The target was a bacterial HicB family protein: MTTMLEYKGYLGSVDFSDEDEVFHGRLEFIRDLVTYEGTDARSLKQAFHEAVDDYLALCAEQGRTPDEPLKGSFNVRPGPDLHRRAMLFARRRGLNLNTVVSDALREYLDQKDRVAH

The starting nanobody was: QVQLVESGGGLVQAGDSLRLSCAASGRTHLIPEIGWFRQAPGKERERVASIEMFRRIIDYADSVKGRFTISRDNAKRTLYLQMNTLKPEDTAVYYCAALGPNDKWYWGQGTQVTVSS

Modelled complex:
């Protein structure tokens, strides 16, 4: 159901424009706007690859670090109670907070994926 | 990052048609908008027709609606402006222009269109 292209760690959307009769998309989960289009699946994938390569090349020429989607680090604000509970749990088990959060996310997502079958 | 080269201008009679071409090269996936602008002597530059690449919306100036058609050949990386039923007031230098990723417009050299009565 989720149709996303992937290349060099970037994710791309796939949409269809009925009016223009083309498939098209954009790089997702980054701030910059990067787009691509094609008349069929093969040309769309090719355009997506070209778009990622163009984006990376532009960033390199500007001396700028490319914006990276979903790089495994993000901010959360779980509130003071949950934060305290997570810290105490981690301390009791000899874990760091990152491990506790990662394990909790994995368990939750794995459970939801099994239920969704 | 994007180079734009216009062609197809010239001297024509009122009622004639012309087709302008704009060859785009470079990193075209990074262009959120591309279009045609014109500047008549003693007047400000005005938008004639443009395409927003992500939303795929085409916009025309009121003065050209129904007479001018913007189109693209993505395989050739070429933007076209078909100008039908030309009038003396369409006389101007026509520019191909692309919006860059930094909200800066990049312009071609322009091509002269002169419509005599």

The site combined β-strands (including target Arg26, Thr35, Tyr36 and Glu37), a loop running through Asp32, Leu33 and Val34, and a helical face from Ala47 to Gln62, with Arg64 just beyond it. Numbering is sequential along each chain and follows no antibody scheme. All structures and binding changes here were computed, not measured in the lab. The starting nanobody had no reliably predicted position on the target.

The first variant put phenylalanine in place of Pro32 in the binder's CDR1, and it was predicted to be deleterious. Neither version docked convincingly, so the contacts offered no explanation.

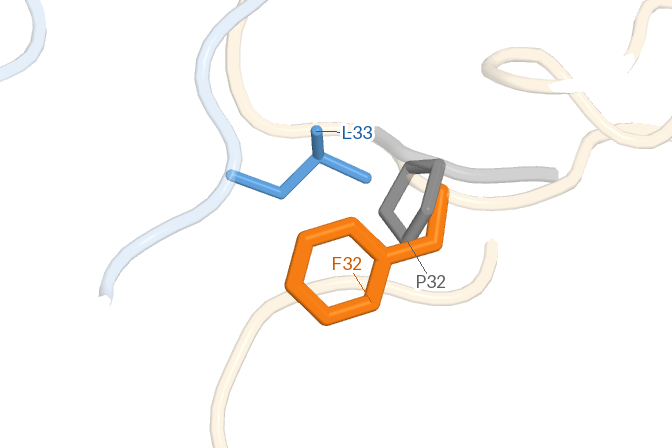
Phenylalanine in place of Pro32 near target Leu33, with the old side chain gray, the new one orange and the target blue. The close-ups each come from a single predicted structure, whose polar contacts are dashed; the discussion ignores those that don't recur across predictions.

With aspartate in place of Arg56 in CDR2, predicted affinity decreased. The mutation reversed a charge, but the binding mode remained uncertain, and the loss could not be traced to a particular contact.

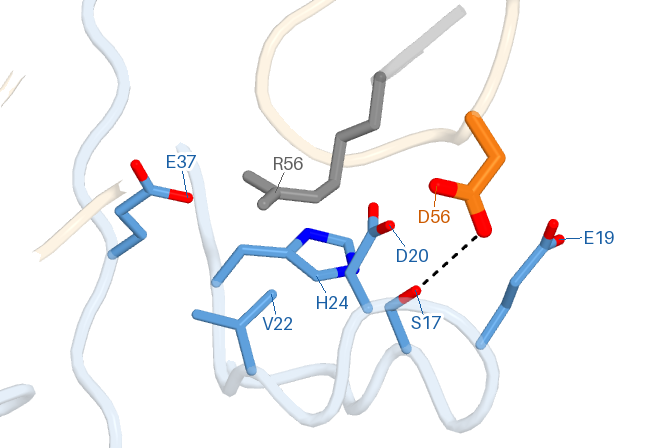
Aspartate in place of Arg56, with target residues including Asp20, His24 and Glu37.

Methionine in place of His29 in CDR1 made the modelled interaction weaker. A ring capable of hydrogen bonding became a flexible, nonpolar chain, again with no trustworthy complex to interpret. The starting sequence remained the working design.

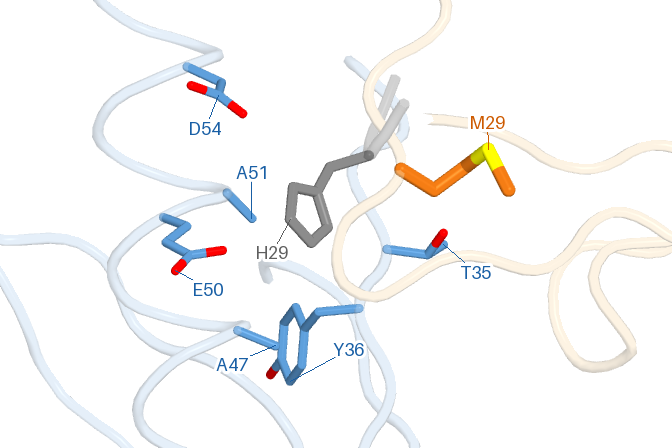
Methionine in place of His29, with target Thr35, Tyr36 and Glu50.

Isoleucine in place of Pro101 in CDR3 was predicted to strengthen binding greatly. The nanobody now had a well-defined position, with Ile101 resting against target Asp32, Tyr55 and Leu58, where the loop met the helix. A branched hydrocarbon suits tyrosine and leucine neighbors and probably supplied a missing anchor, although freeing the backbone from proline may also have helped. This variant became the working design.

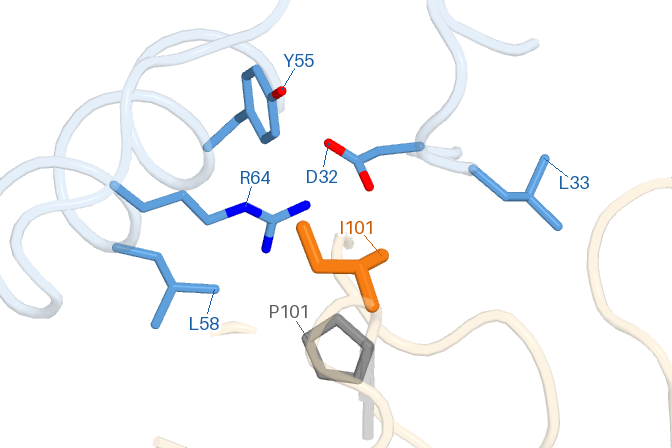
Isoleucine in place of Pro101, with target Asp32, Tyr55 and Leu58.

Next door, aspartate in place of Asn102 improved the modelled interface. The asparagine had only grazed target Gln62 and Arg64, whereas the aspartate formed a hydrogen bond to Gln62. A carboxylate is a strong acceptor, and its charge may have been welcome near Arg64. Farther away, the binder's framework Arg77 gained a salt bridge to target Glu50. The mutation was carried forward.

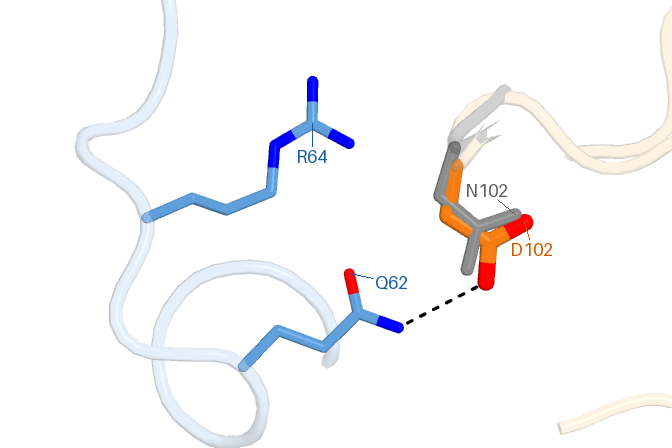
Aspartate in place of Asn102, with target Gln62 and Arg64.

Isoleucine in place of Pro32 lowered predicted affinity relative to this double mutant. Both side chains lay against target Leu33, so the contacts did not explain the difference. Since phenylalanine had also fared worse here, proline may have been useful for shaping CDR1.

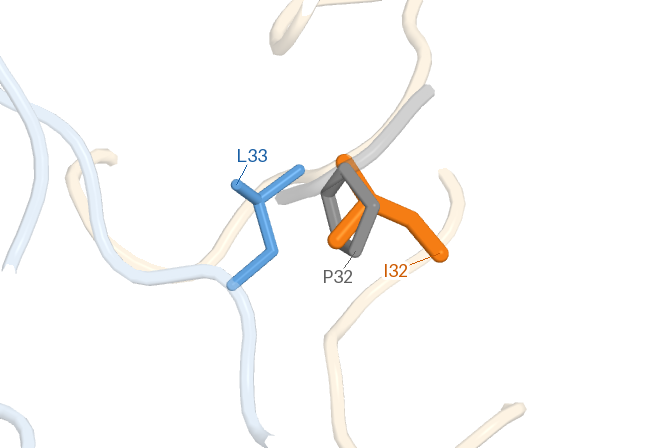
Isoleucine in place of Pro32, with target Leu33.

In CDR2, aspartate in place of Phe54 was predicted to be neutral. The ring had covered target Gly25, Arg26, Leu33 and Thr35. Aspartate touched only Arg26 and Leu33 but added a salt bridge to the arginine, which may have offset the lost packing. The working design kept phenylalanine.

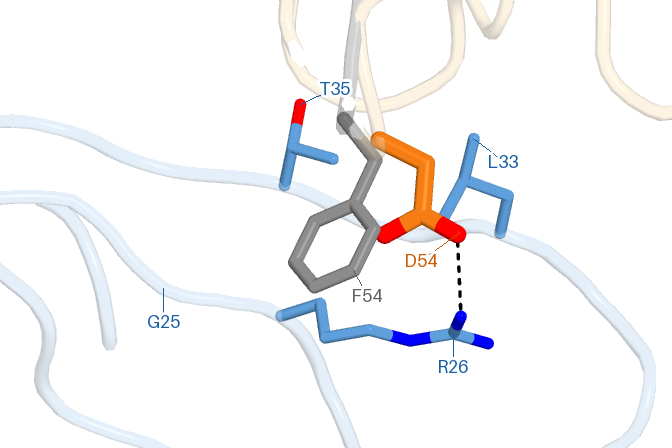
Aspartate in place of Phe54, with target Gly25, Arg26, Leu33 and Thr35.

With valine in place of His29, the modelled interface deteriorated sharply. The histidine had been hydrogen bonded to the backbone of target Thr35 through both its main chain and its side chain, while nestling among Tyr36, Ala47, Glu50 and Ala51. With valine, the nanobody no longer docked reliably. Neither valine nor the earlier methionine offers a flat, polar ring, which plausibly explains both losses.

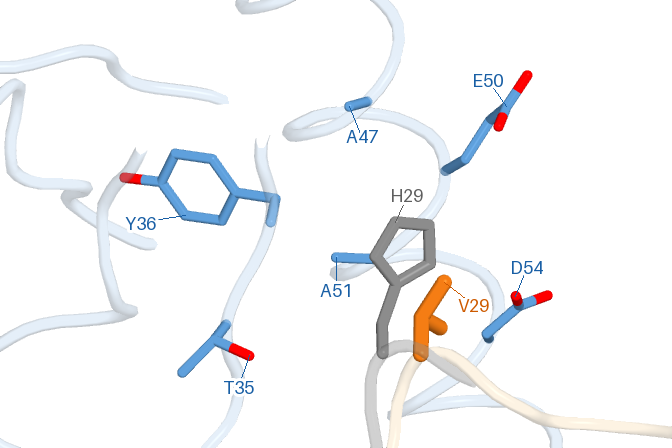
Valine in place of His29, with target Thr35, Tyr36, Ala47, Glu50 and Ala51.

Glutamine in place of Phe54 left predicted affinity essentially unchanged and was not adopted. Of the ring's partners, only target Leu33 remained, and this time no salt bridge compensated. That suggested a simpler reading of the aspartate result: the phenylalanine's broad contact contributed little in the first place.

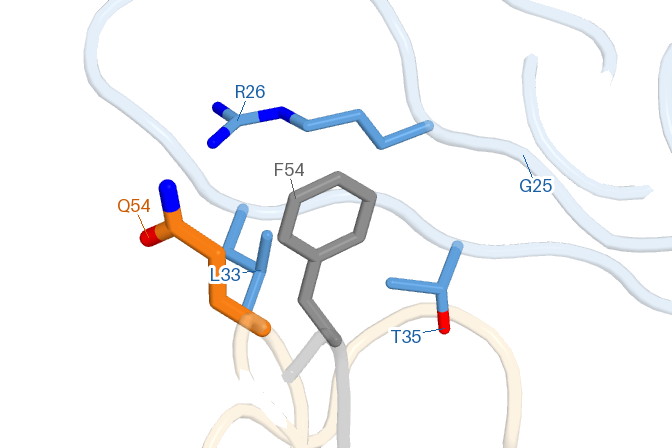
Glutamine in place of Phe54, with target Gly25, Arg26, Leu33 and Thr35.

Glutamine in place of Asp102 was predicted to weaken binding. The hydrogen bond to target Gln62 gave way to a hydrogen bond and packing with Arg64. Like the original asparagine, glutamine is a neutral amide, so the aspartate's advantage may have lain in its charge.

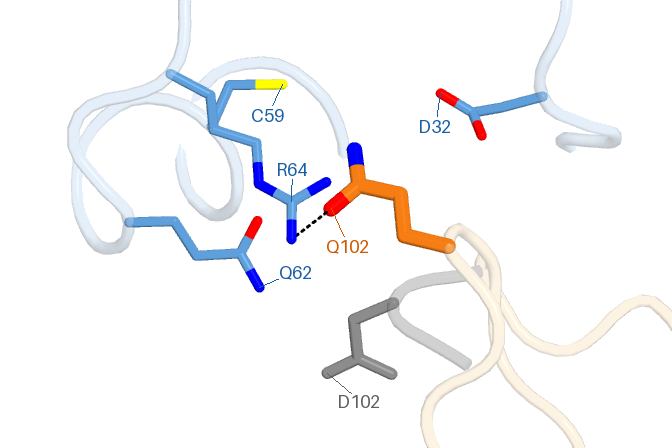
Glutamine in place of Asp102, with target Gln62 and Arg64.

Lysine in place of Arg27 in CDR1 left the modelled interaction about as strong as before. Lysine preserved the salt bridge to target Glu61 and the contacts with Asp54 and Ala57, and also reached Leu58. Either long, positive side chain apparently suited this acidic stretch of helix. Elsewhere, the bridge from binder Arg77 to target Glu50 disappeared. Arg27 stayed in the working design.

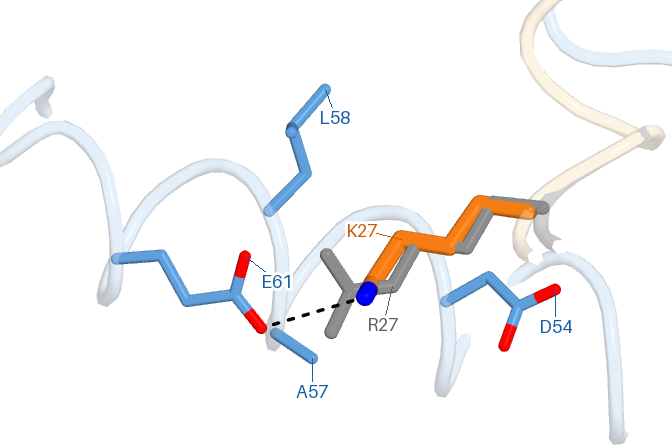
Lysine in place of Arg27, with target Asp54, Ala57, Leu58 and Glu61.

Phenylalanine in place of Leu30 in CDR1 was predicted to be strongly deleterious. Leucine had sat between target Val34 and the helix residues Asp54, Tyr55 and Leu58, and the variant had no dependable binding mode. The larger, rigid ring probably could not fit that space, despite being hydrophobic.

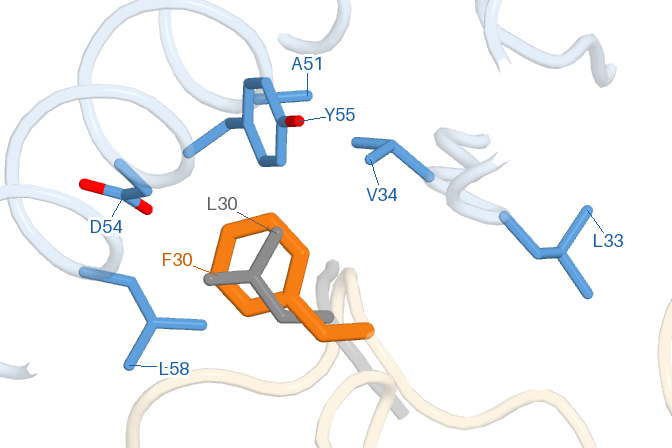
Phenylalanine in place of Leu30, with target Val34, Asp54, Tyr55 and Leu58.

With serine in place of Ile101, predicted affinity decreased steeply. The packing against target Asp32, Tyr55 and Leu58 shrank to a glancing contact with Leu58. Binder Pro32 also lost touch with target Leu33, and binder Asp102 lost its hydrogen bond to Gln62. Together with the original proline, this suggested that removing the ring was not enough: the position needed nonpolar bulk, which may also have steadied other contacts.

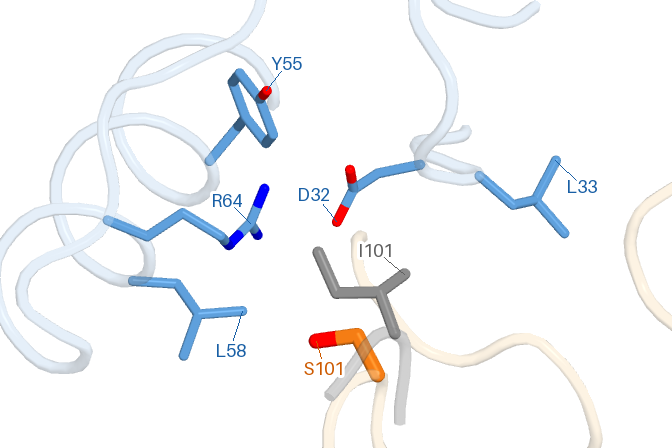
Serine in place of Ile101, with target Asp32, Tyr55 and Leu58.

Asparagine in place of Arg56 weakened the modelled interaction. Arginine had formed salt bridges with target Asp20 and Glu37, while the shorter, uncharged asparagine found no consistent partner. The Arg77 bridge was lost as well, and new CDR3 contacts with target Gln62 and Arg64 did not make up the difference. A preference for reach and positive charge would also fit the earlier aspartate result at this position.

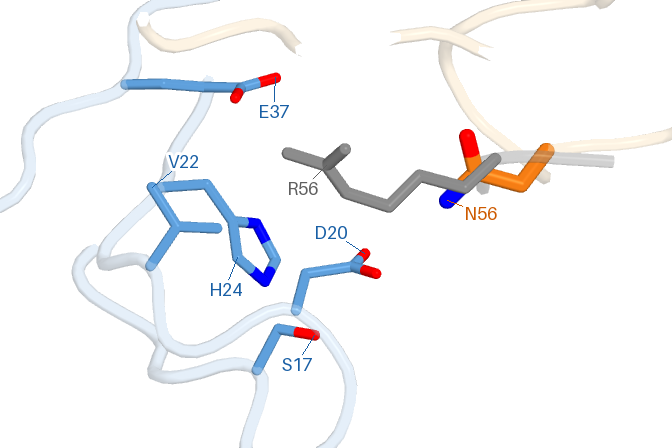
Asparagine in place of Arg56, with target Ser17, Asp20, His24 and Glu37.

Isoleucine in place of Met53 in CDR2 was predicted to be beneficial. Methionine had made no lasting contact, and isoleucine only brushed target Thr35 and Glu37, while binder Arg56 gained contact with target Ser17. These small changes hardly explained the gain, though the stiffer, β-branched side chain may have helped position the loop. The mutation joined the working design.

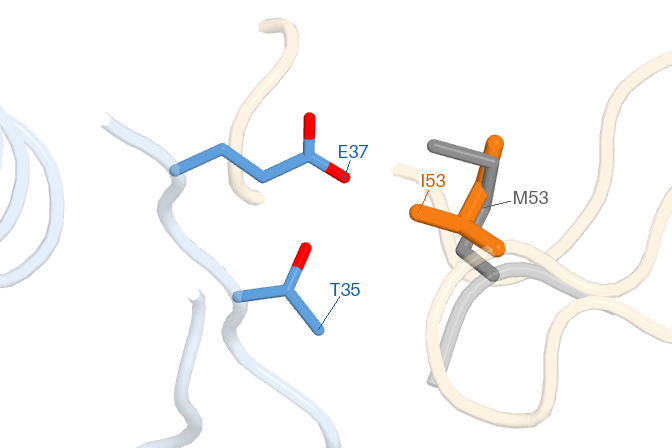
Isoleucine in place of Met53, with target Thr35 and Glu37.

On that background, isoleucine in place of Leu30 made the modelled interaction much weaker. It still met target Val34, Tyr55 and Leu58 but no longer Asp54. The binder's Arg77 bridge also broke, although its Asp102 gained packing with target Gln62. These isomers differ only in where they branch, so, as with phenylalanine, shape seemed to matter more than hydrophobicity alone.

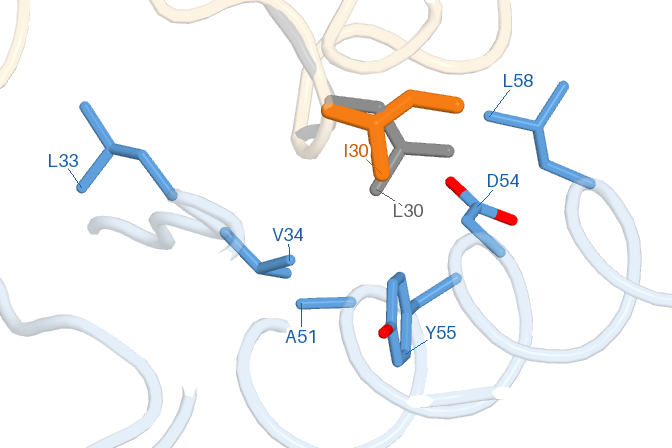
Isoleucine in place of Leu30, with target Val34, Asp54, Tyr55 and Leu58.

Tyrosine in place of Asp102 decreased predicted affinity. It formed a hydrogen bond to target Asp32 and lay against Asp32, Leu58 and Arg64, but the bond to Gln62 and the binder's Arg77 bridge were gone. Covering more surface apparently could not replace a small, negative side chain here.

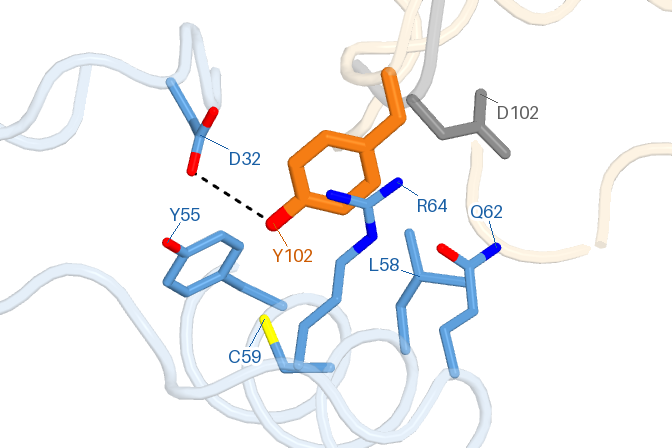
Tyrosine in place of Asp102, with target Asp32, Leu58, Gln62 and Arg64.

The best design overall carried isoleucine in place of Met53, isoleucine in place of Pro101 and aspartate in place of Asn102. It had a confidently modelled interface and was predicted to bind far better than the starting nanobody.

Its sequence was: QVQLVESGGGLVQAGDSLRLSCAASGRTHLIPEIGWFRQAPGKERERVASIEIFRRIIDYADSVKGRFTISRDNAKRTLYLQMNTLKPEDTAVYYCAALGIDDKWYWGQGTQVTVSS

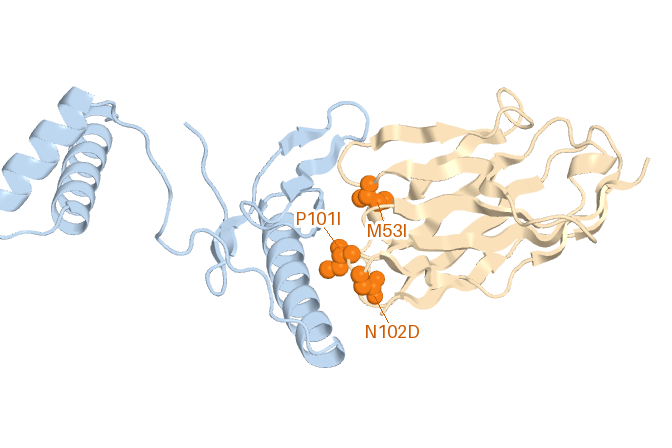
The whole final complex, with the target pale blue, the binder pale orange and the mutated side chains as orange spheres.

For this target, the predictions favored a closely fitted nonpolar core, with binder Leu30 and Ile101 against target Tyr55 and Leu58, alongside binder His29 hydrogen bonded to the backbone of target Thr35. These positions produced the largest effects.

Around that core, the favored design paired positive side chains with the target's acids: Arg56 with Asp20 and Glu37, and arginine or lysine at position 27 with Glu61. The binder's framework joined in, with Arg72 and Asn74 meeting Glu37 and Arg77 meeting Glu50, although these framework residues were never mutated. The predictions also preferred aspartate at binder position 102, facing target Gln62, along with proline at 32 and isoleucine at 53. Position 54 tolerated both polar replacements.

They disfavored changing the shape of Leu30, replacing His29 with a nonpolar chain, putting serine or proline at 101, and removing the charge at 56 or 102. Extra contacts alone were a poor guide to predicted affinity, which seemed to depend more on having a suitable shape and charge at these few positions.